# Fitting a minibinder to a helical surface of Mini-ribonuclease 3

The site on Mini-ribonuclease 3 from Eubacteriales posed a problem of mixed chemistry. Its helices displayed a stretch of aliphatic and aromatic side chains with acidic residues close by. Covering nonpolar surface is generally favorable, but taking water away from a carboxylate is costly unless a polar partner replaces it. A helical minibinder of 68 residues had to deal with both kinds of surface at once.

Target sequence: MSSEQKLEYIHPSVLAFLGDAAYELHVRRAMIDTGEFHSDMLHRKAVHFVRAESQAIAIKALLPELSEEEQALVKRARNKKVSSQPRHADPVSYKWATAFEALLGYWVLKGEDEKVKEVSLRAMEIIRKSRVPERCPQKGEPAPQKEDSHE

Starting binder sequence: SSSLSPAERRAYAMRYYAKRMALRRGDLEPLREFARFLLRGGRDFDEFLRHFERKFPEDVREFRRRFA

Modelled complex:
């Protein structure tokens, strides 16, 4: 009956859900562990790391380091037709972000918990060093709100 | 849009439940157990809760207290 070979054929949307949750867990935990943020600052900073543009930057930087099987998974998940996309998210970034989450979800299913953590932290580092502006308006400053990453 | 099917609502509820448990516990096991449930063909919310009750009895008990 079910075998390990079936994991790679799971629909990318299921994998992306798992990866979304796993990544958010590690982003929030990493920020709490540093002690750099109080609660409302923590929320704003977490959005920066989980939004589609940031995730797209991370996966593009990670892609050359992945195995051929993992690269194939990323490409399949990126190319899957999406039925609902956030209105304000760039379509290309959203597809890449979904692929990033699908990759993490794949590792969740394989039980590769340490790899999920390591890659999540590496993604955060890539995002932190990138030139993507934070969406944290100052007090009293009107914010051009960037929609956070969708599922 | 405004009219999710009952099946879509159940799927959303199960996903939300698993994610919330993972975040509360600080580990990935609820996500993995949810995926295993789906891979076995599970789709029924009551079956999902019974599966999760066996694996995470304290978290299911808390959920039922808050939303019963």
């Amino acid at each position: 009956m079910s075998s390990e070979q079936k994991l790679e054929y799971i629909h990318p949307s299921v994998l992306a859900f798992l990866g979304d949750a796993a990544y958010e867990l590690h982003v929030r935990r990493a920020m709490i562990d540093t002690g750099e943020f109080h609660s409302d600052m923590l929320h704003r900073k977490a959005v920066h790391f989980v939004r589609a543009e940031s995730q797209a930057i991370a996966i593009k930087a990670l892609l050359p380091e992945l195995s051929e099987e993992e690269q194939a998974l990323v490409k399949r998940a990126r190319n899957k037709k999406v039925s609902s996309q956030p209105r304000h998210a760039d379509p290309v970034s959203y597809k890449w972000a979904t692929a990033f989450e699908a990759l993490l979800g794949y590792w969740v299913l394989k039980g590769e918990d340490e790899k999920v953590k390591e890659v999540s932290l590496r993604a955060m580092e890539i995002i932190r060093k990138s030139r993507v502006p934070e969406r944290c308006p100052q007090k009293g400053e009107p914010a051009p709100q960037k929609e956070d990453s969708h599922e | 849009s405004s009219s999710l099917s009952p099946a879509e609502r159940r799927a959303y509820a199960m996903r939300y439940y698993a994610k919330r448990m993972a975040l509360r516990r600080g580990d990935l096991e609820p996500l993995r157990e949810f995926a295993r449930f789906l891979l076995r063909g599970g789709r029924d919310f009551d079956e999902f809760l019974r599966h999760f009750e066996r694996k995470f009895p304290e978290d299911v008990r808390e959920f039922r207290r808050r939303f019963a």

Every structure and binding effect described here was computed, and none was measured. A script chose the swaps and applied them to the working design, meaning the best binder found up to that point.

## Helix 2 and the neighboring face of helix 1

The first design combined G26→T, L28→G and R32→P. Binder G26 lay in a loop and grazed target L25 and R29. In helix 2, L28 rested against target A22, D113 and V116, while R32 formed a salt bridge with target D113 and a hydrogen bond to the backbone of target V108. Computed binding fell sharply, and no reliable bound arrangement emerged. Glycine and proline both tend to destabilize helices, so the swaps may have disturbed helix 2 as well as removing its contacts.

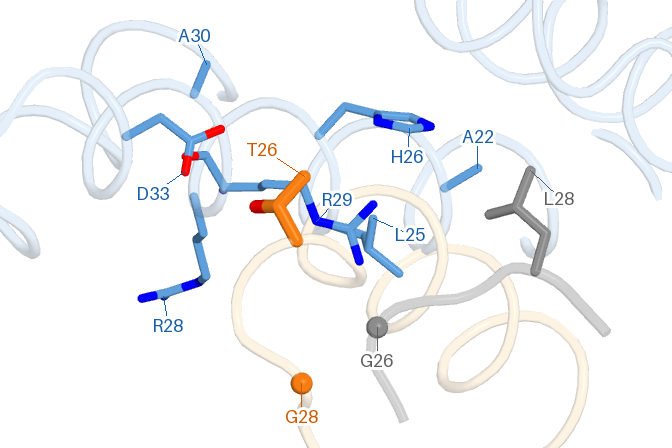
L28→G and G26→T overlaid on the earlier pose near target A22, L25 and R29, with old side chains in gray, new ones in orange and target residues in blue. In every panel, a dashed line is a polar contact in that particular model; some don't hold up in repeat predictions, and the text doesn't count them.

R15→K was paired with R32→Q. Binder R15, in helix 1, had lain against target F17, and R32 had linked target V108 and D113. This design was predicted to bind more weakly. K15 kept F17 and formed a salt bridge with target D20, while Q32 offered only a hydrogen bond to D113. The binder shifted: its Y12 reached F17 and its L28 reached target L25, but its K19 and L31 left F17, and K19 lost its own bridge to D20. Poorer anchoring at position 32 was a possible cause, though neither swap was isolated.

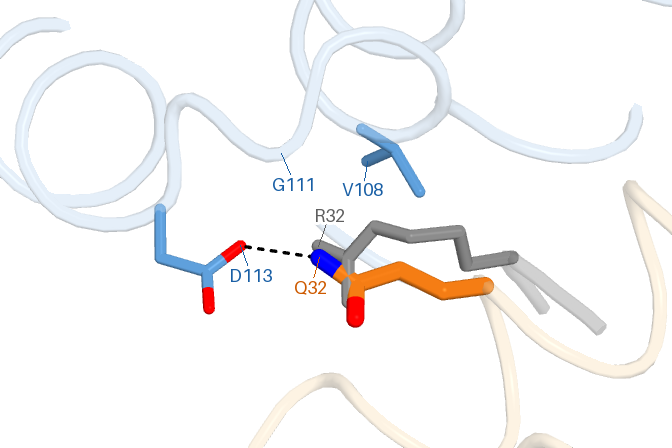
R32→Q beside target V108, G111 and D113.

Y17→F removed a hydroxyl from a binder helix 1 residue that had no lasting contact with the target. The swap was predicted to be tolerated, with binding about unchanged. The phenylalanine also stayed out of the interface, which probably explained the indifference. It was not kept.

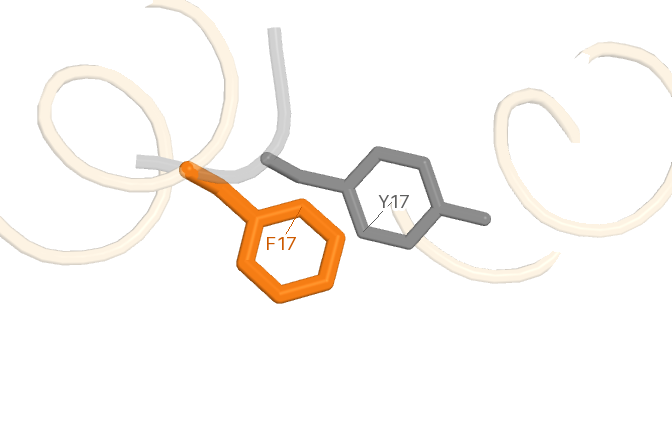
Y17→F on the binder, with no target residue near enough to be drawn.

L28→I changed the shape of the binder leucine that sat against target A22, D113 and V116. Computed binding went down. Isoleucine retained A22 and D113 but touched target V108 in place of V116. Because it branches closer to the backbone, it may have fitted this spot less well despite its equal size and similar hydrophobicity.

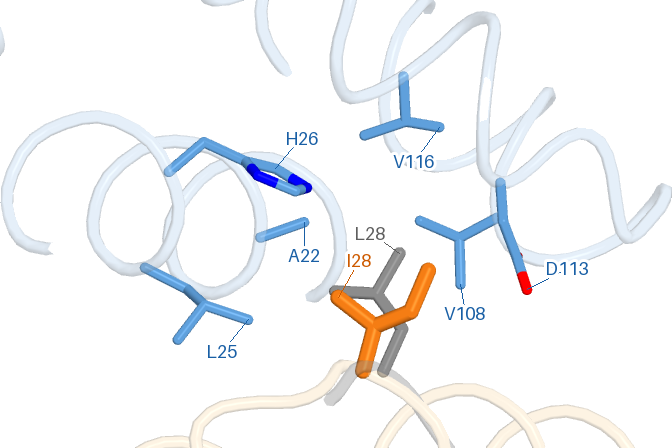
L28→I among target A22, V108, D113 and V116.

In another design, R15→I and R32→S replaced the binder arginines that met target F17 and target V108 and D113, respectively. The pair was predicted to be severely damaging, and the binder could not be placed with confidence. Serine was probably too short to stand in for R32, but the branched isoleucine could also have contributed.

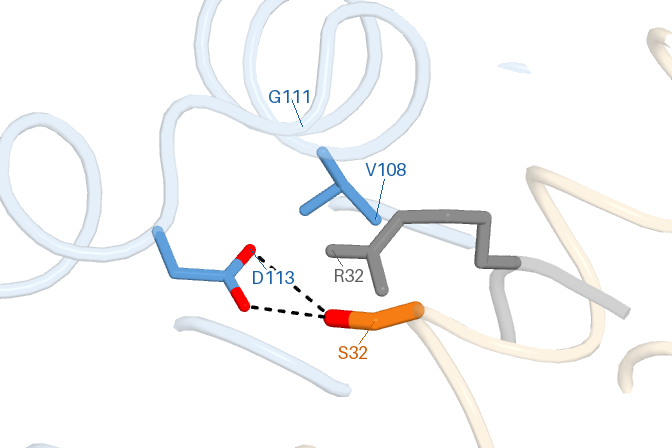
R32→S near target V108, G111 and D113.

## Helix 1 over target F17

R15→T, made alone, put a short, branched residue where the binder's arginine had lain on target F17. The design was predicted to bind more weakly. T15 still touched F17, but binder K19 and L31 no longer did. This suggested that position 15 influenced how its neighbors gathered around the ring.

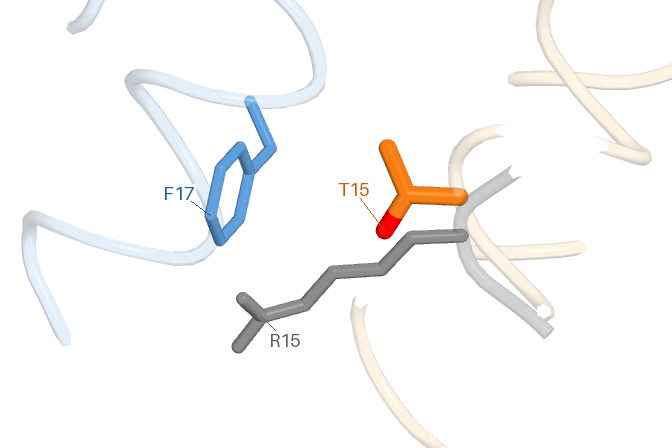
R15→T next to target F17.

R15→H offered target F17 a compact ring in place of the arginine chain. Predicted binding declined. Histidine lay against F17 and hydrogen-bonded to its backbone, and binder Y12 joined in, yet binder K19 and L31 again lost touch with it. The added contacts apparently did not make up for the packing they displaced.

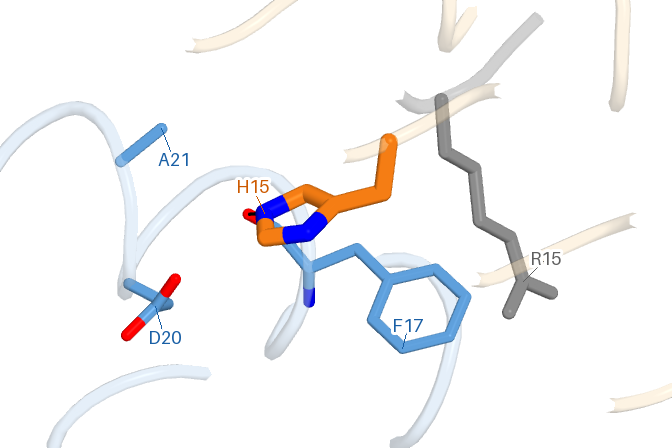
R15→H with target F17, D20 and A21.

R15→E came together with D27→S and V60→A. Binder R15 had contacted target F17, the loop residue D27 had only brushed target L25, and V60 in helix 4 had made no steady contact. The combination was predicted to be damaging. The new residues had the same contacts as the old, so these gave no explanation. Repulsion between E15 and target D20 was one possibility, and a less stable binder fold was another.

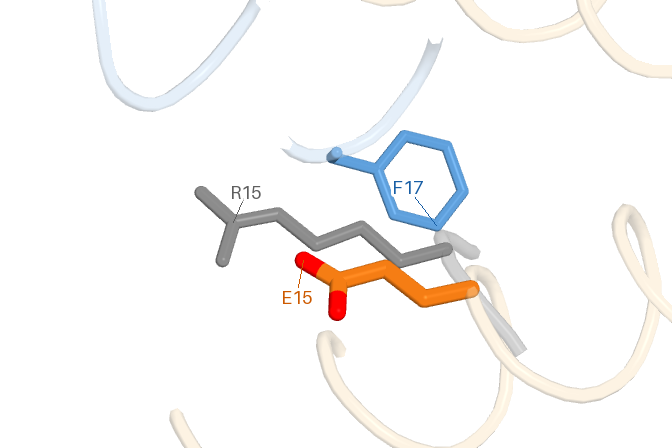
R15→E beside target F17.

K19→R and L28→P altered both contacting helices. Binder K19 had stretched across target F17 and A21 and formed salt bridges with target D20 and E24, while L28 had sat against target A22, D113 and V116. Computed binding dropped steeply, leaving no trustworthy model of the complex. Proline lacks the backbone NH used in helical hydrogen bonds and may have distorted helix 2, although its effect could not be separated from that of the larger arginine.

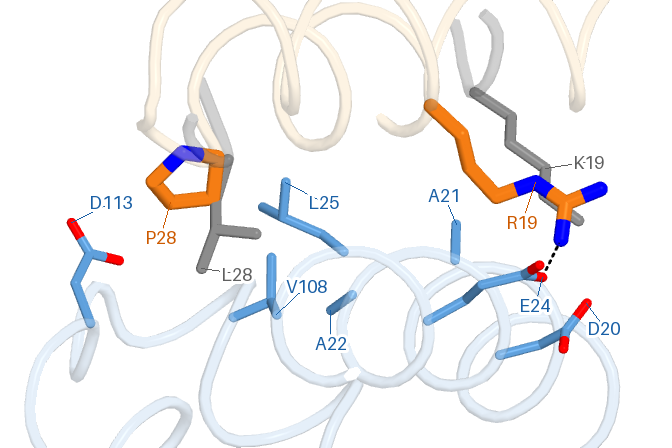
K19→R and L28→P near target D20, A22, E24 and D113.

R15→A shortened the binder side chain over target F17, and L38→I changed the helix 2 leucine that met target V14. Weaker binding was predicted. A15 still reached F17, but I38 had no stable partner and the binder moved. Its F34 slid from F17 to target L18, its L31 left F17, and its R32 lost the hydrogen bond to target V108. Either swap might have caused this reseating of helix 2.

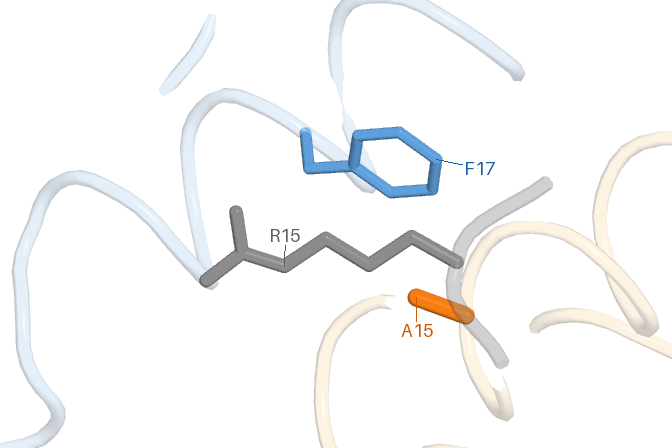
R15→A next to target F17.

R15→Q placed a neutral amide at the binder position that leaned on target F17. Computed binding held about level, and the starting sequence remained the working design. Glutamine kept the F17 contact without disturbing others. Set beside threonine and histidine, it suggested that a long, flexible side chain mattered more here than a positive charge.

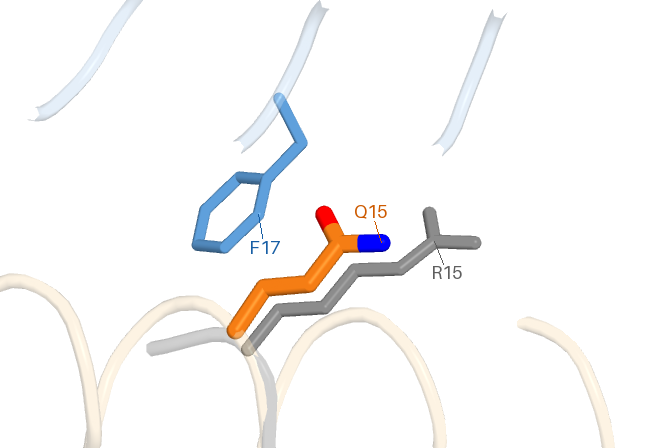
R15→Q alongside target F17.

## Helix 2 along the nonpolar stretch

D27→E and L39→M each gave a binder side chain more reach. D27 had skimmed target L25 from the loop, and L39 had rested on target I10. The design was predicted to bind more tightly and became the working design, with both swaps carried forward. E27 still only skimmed L25 and M39 still met I10, so the contacts did not explain the gain. Flexible methionine may have fitted I10 better, but neither swap was tried alone.

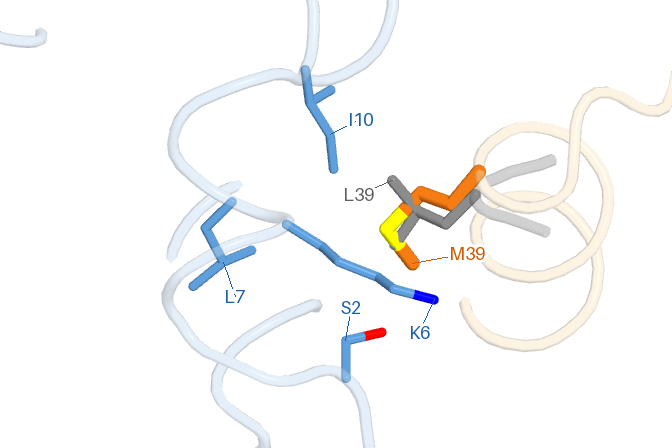
L39→M near target K6, L7 and I10.

F34→Y added a hydroxyl to the binder ring that lay against target F17. Computed binding went up, and Y34 joined the working design. Tyrosine preserved the aromatic contact. Elsewhere, binder R32 gained a contact with target G111, while binder L23 lost one with target E24. No hydrogen bond from the new hydroxyl to the target appeared, so the benefit may have come from a subtle change in how helix 2 sat.

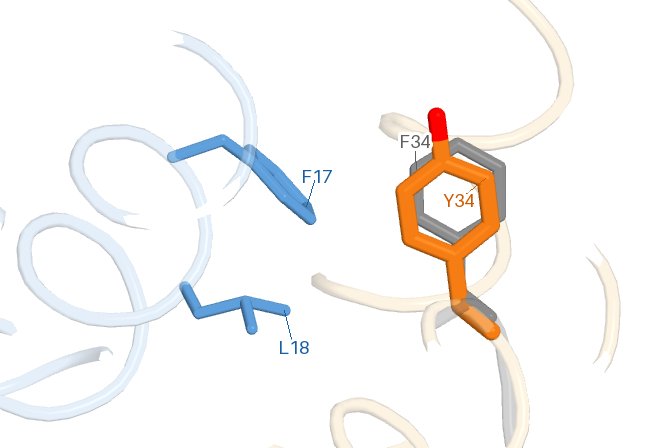
F34→Y beside target F17 and L18.

H51→Y changed a residue in binder helix 3 that had no persistent target contact. Predicted binding stayed much the same, and the swap was not adopted. Y51 likewise made no such contact. Binder A35 lost its contact with target L18, apparently at little net cost.

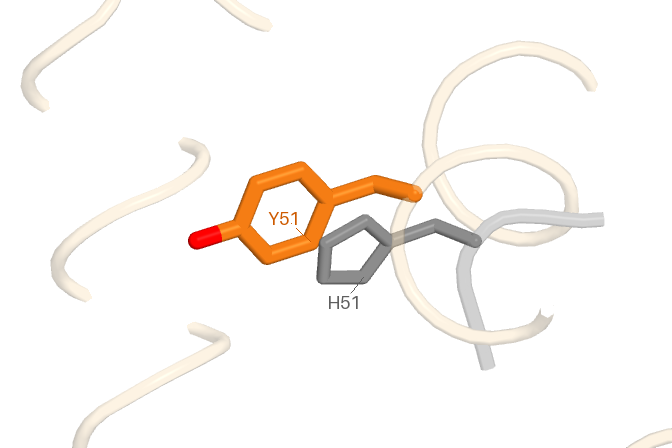
H51→Y on the binder, with no target residue close enough to show.

R32→F put an aromatic ring in place of the binder arginine, which by then lay against target V108, L109 and G111, hydrogen-bonded to the V108 backbone and paired with target D113. The swap was predicted to be highly damaging, and no dependable binding pose remained. Phenylalanine could supply neither polar interaction, and it may have crowded the carboxylate and backbone without satisfying them. As a lone swap, it gave the clearest evidence that R32 served as an anchor.

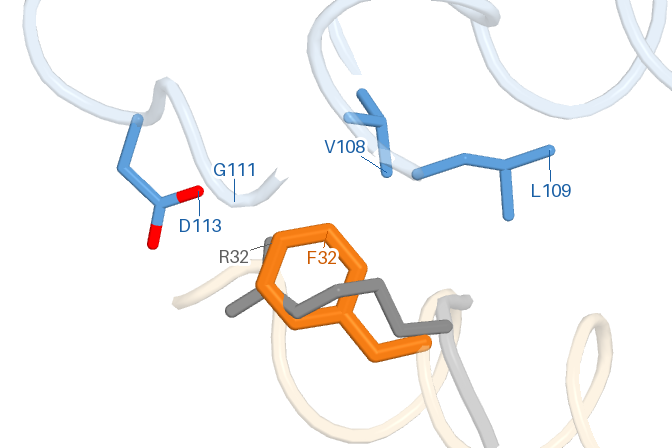
R32→F superimposed on the earlier pose, with target V108, L109, G111 and D113.

L31→E and A35→G changed the middle of binder helix 2, where L31 had nestled among target F17, A21 and A22 and A35 had touched target L18. Computed binding went far down, and the binder's placement became uncertain. Burying a carboxylate against nonpolar residues would be costly, and glycine would remove a methyl group while loosening the helix. Either or both could have been responsible.

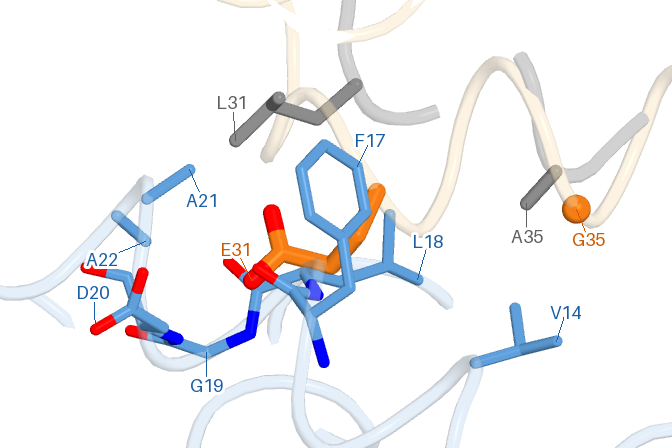
L31→E and A35→G overlaid on the earlier pose near target F17, L18, A21 and A22.

## The flanks near target L25 and I10

One design brought together Y17→F, L23→M and H51→Y. Binder L23, in helix 1, had touched target L25, whereas Y17 and H51 had no steady target partners. The set was predicted to be advantageous, and all three swaps entered the working design. M23 lay against target E24 as well as L25, and binder F17 and Y51 stayed clear of the target. Binder M39 also reached target L109, while binder K19 lost its salt bridge to target D20. Methionine's reach was a plausible reason, since the other swaps had each been neutral in earlier designs, but L23→M was never tested alone.

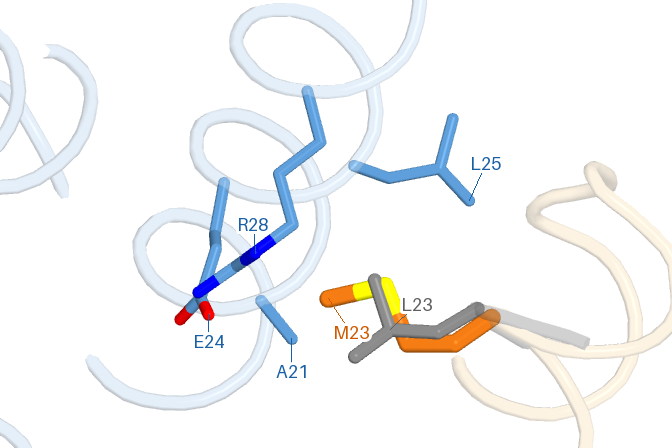
L23→M near target A21, E24, L25 and R28.

S1→D was combined with L38→A and M39→L. Binder S1 had made no lasting contact, L38 had covered target V14, and M39 had spanned target I10 and L109. Computed binding decreased, and the swaps were dropped. Neither D1 nor A38 engaged the target, and L39 kept only I10. Thinner nonpolar coverage at this end of helix 2 was the likely cause, though the share of each swap was unknown.

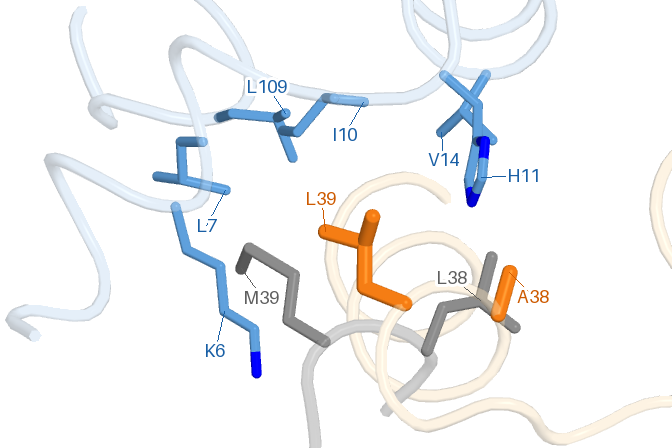
M39→L and L38→A near target I10, V14 and L109.

Y12→T and A22→W both fell in binder helix 1. Y12 had lacked a steady target contact, and A22 had made only glancing contact with target L25. The design was predicted to bind far more weakly, gave no credible bound structure and was set aside. Tryptophan may have been too bulky for the space beside L25, or threonine may have weakened the helix.

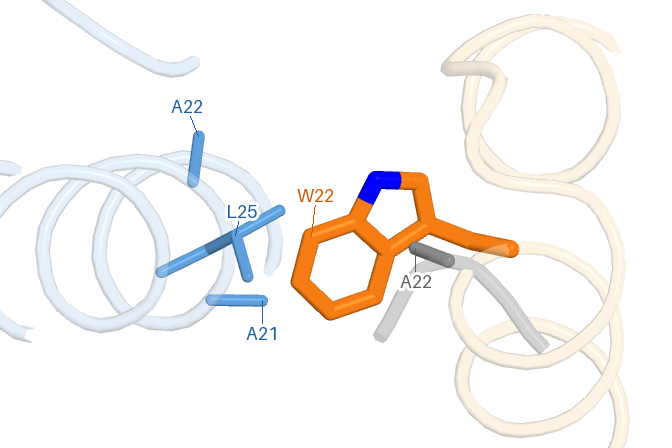
Binder A22→W beside target A21, A22 and L25.

## The whole interface

The best design overall carried Y17→F, L23→M, D27→E, F34→Y, L39→M and H51→Y. It was predicted to bind far more tightly than the starting binder, and its interface was modelled with confidence.

Final binder sequence: SSSLSPAERRAYAMRYFAKRMAMRRGELEPLREYARFLMRGGRDFDEFLRYFERKFPEDVREFRRRFA

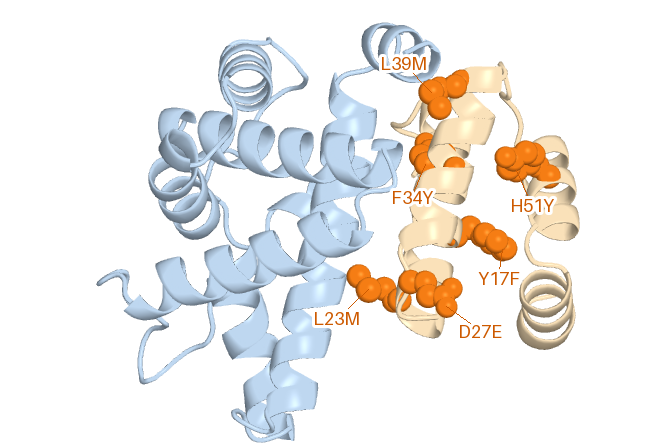
The final complex, with the target in pale blue, the binder in pale orange and the side chains that differ from the start as orange spheres.

The predictions favored an intact binder helix 2 with a nonpolar face matched to the target. Binder L28 sat on target A22, D113 and V116, where even isoleucine was a poorer substitute. Binder L31, A35 and L38 covered target F17, A21, A22, L18 and V14, although the evidence for these positions came from combined swaps. Tyrosine was preferred to phenylalanine at binder position 34. On the flanks, binder M23 reached target E24 and L25 and binder M39 reached target I10 and L109, each methionine having arrived as part of a favorable set.

At the acidic borders, the predictions favored long side chains able to pack and make polar contacts together. Binder R32 paired with target D113 and the V108 backbone, and every design that replaced it lost computed binding. Binder K19 crossed target F17 and A21 to pair with target E24, while its bridge to target D20 appeared dispensable. Binder position 15 accepted arginine or glutamine over target F17, and in the final model R15 also hydrogen-bonded to target S13.

The predictions disfavored threonine or histidine at binder position 15, isoleucine at 28 and phenylalanine at 32. Less directly, because other swaps came along, they argued against proline or glycine in helix 2, a negative charge at 31, a shortened side chain at 38 and a bulky ring at 22.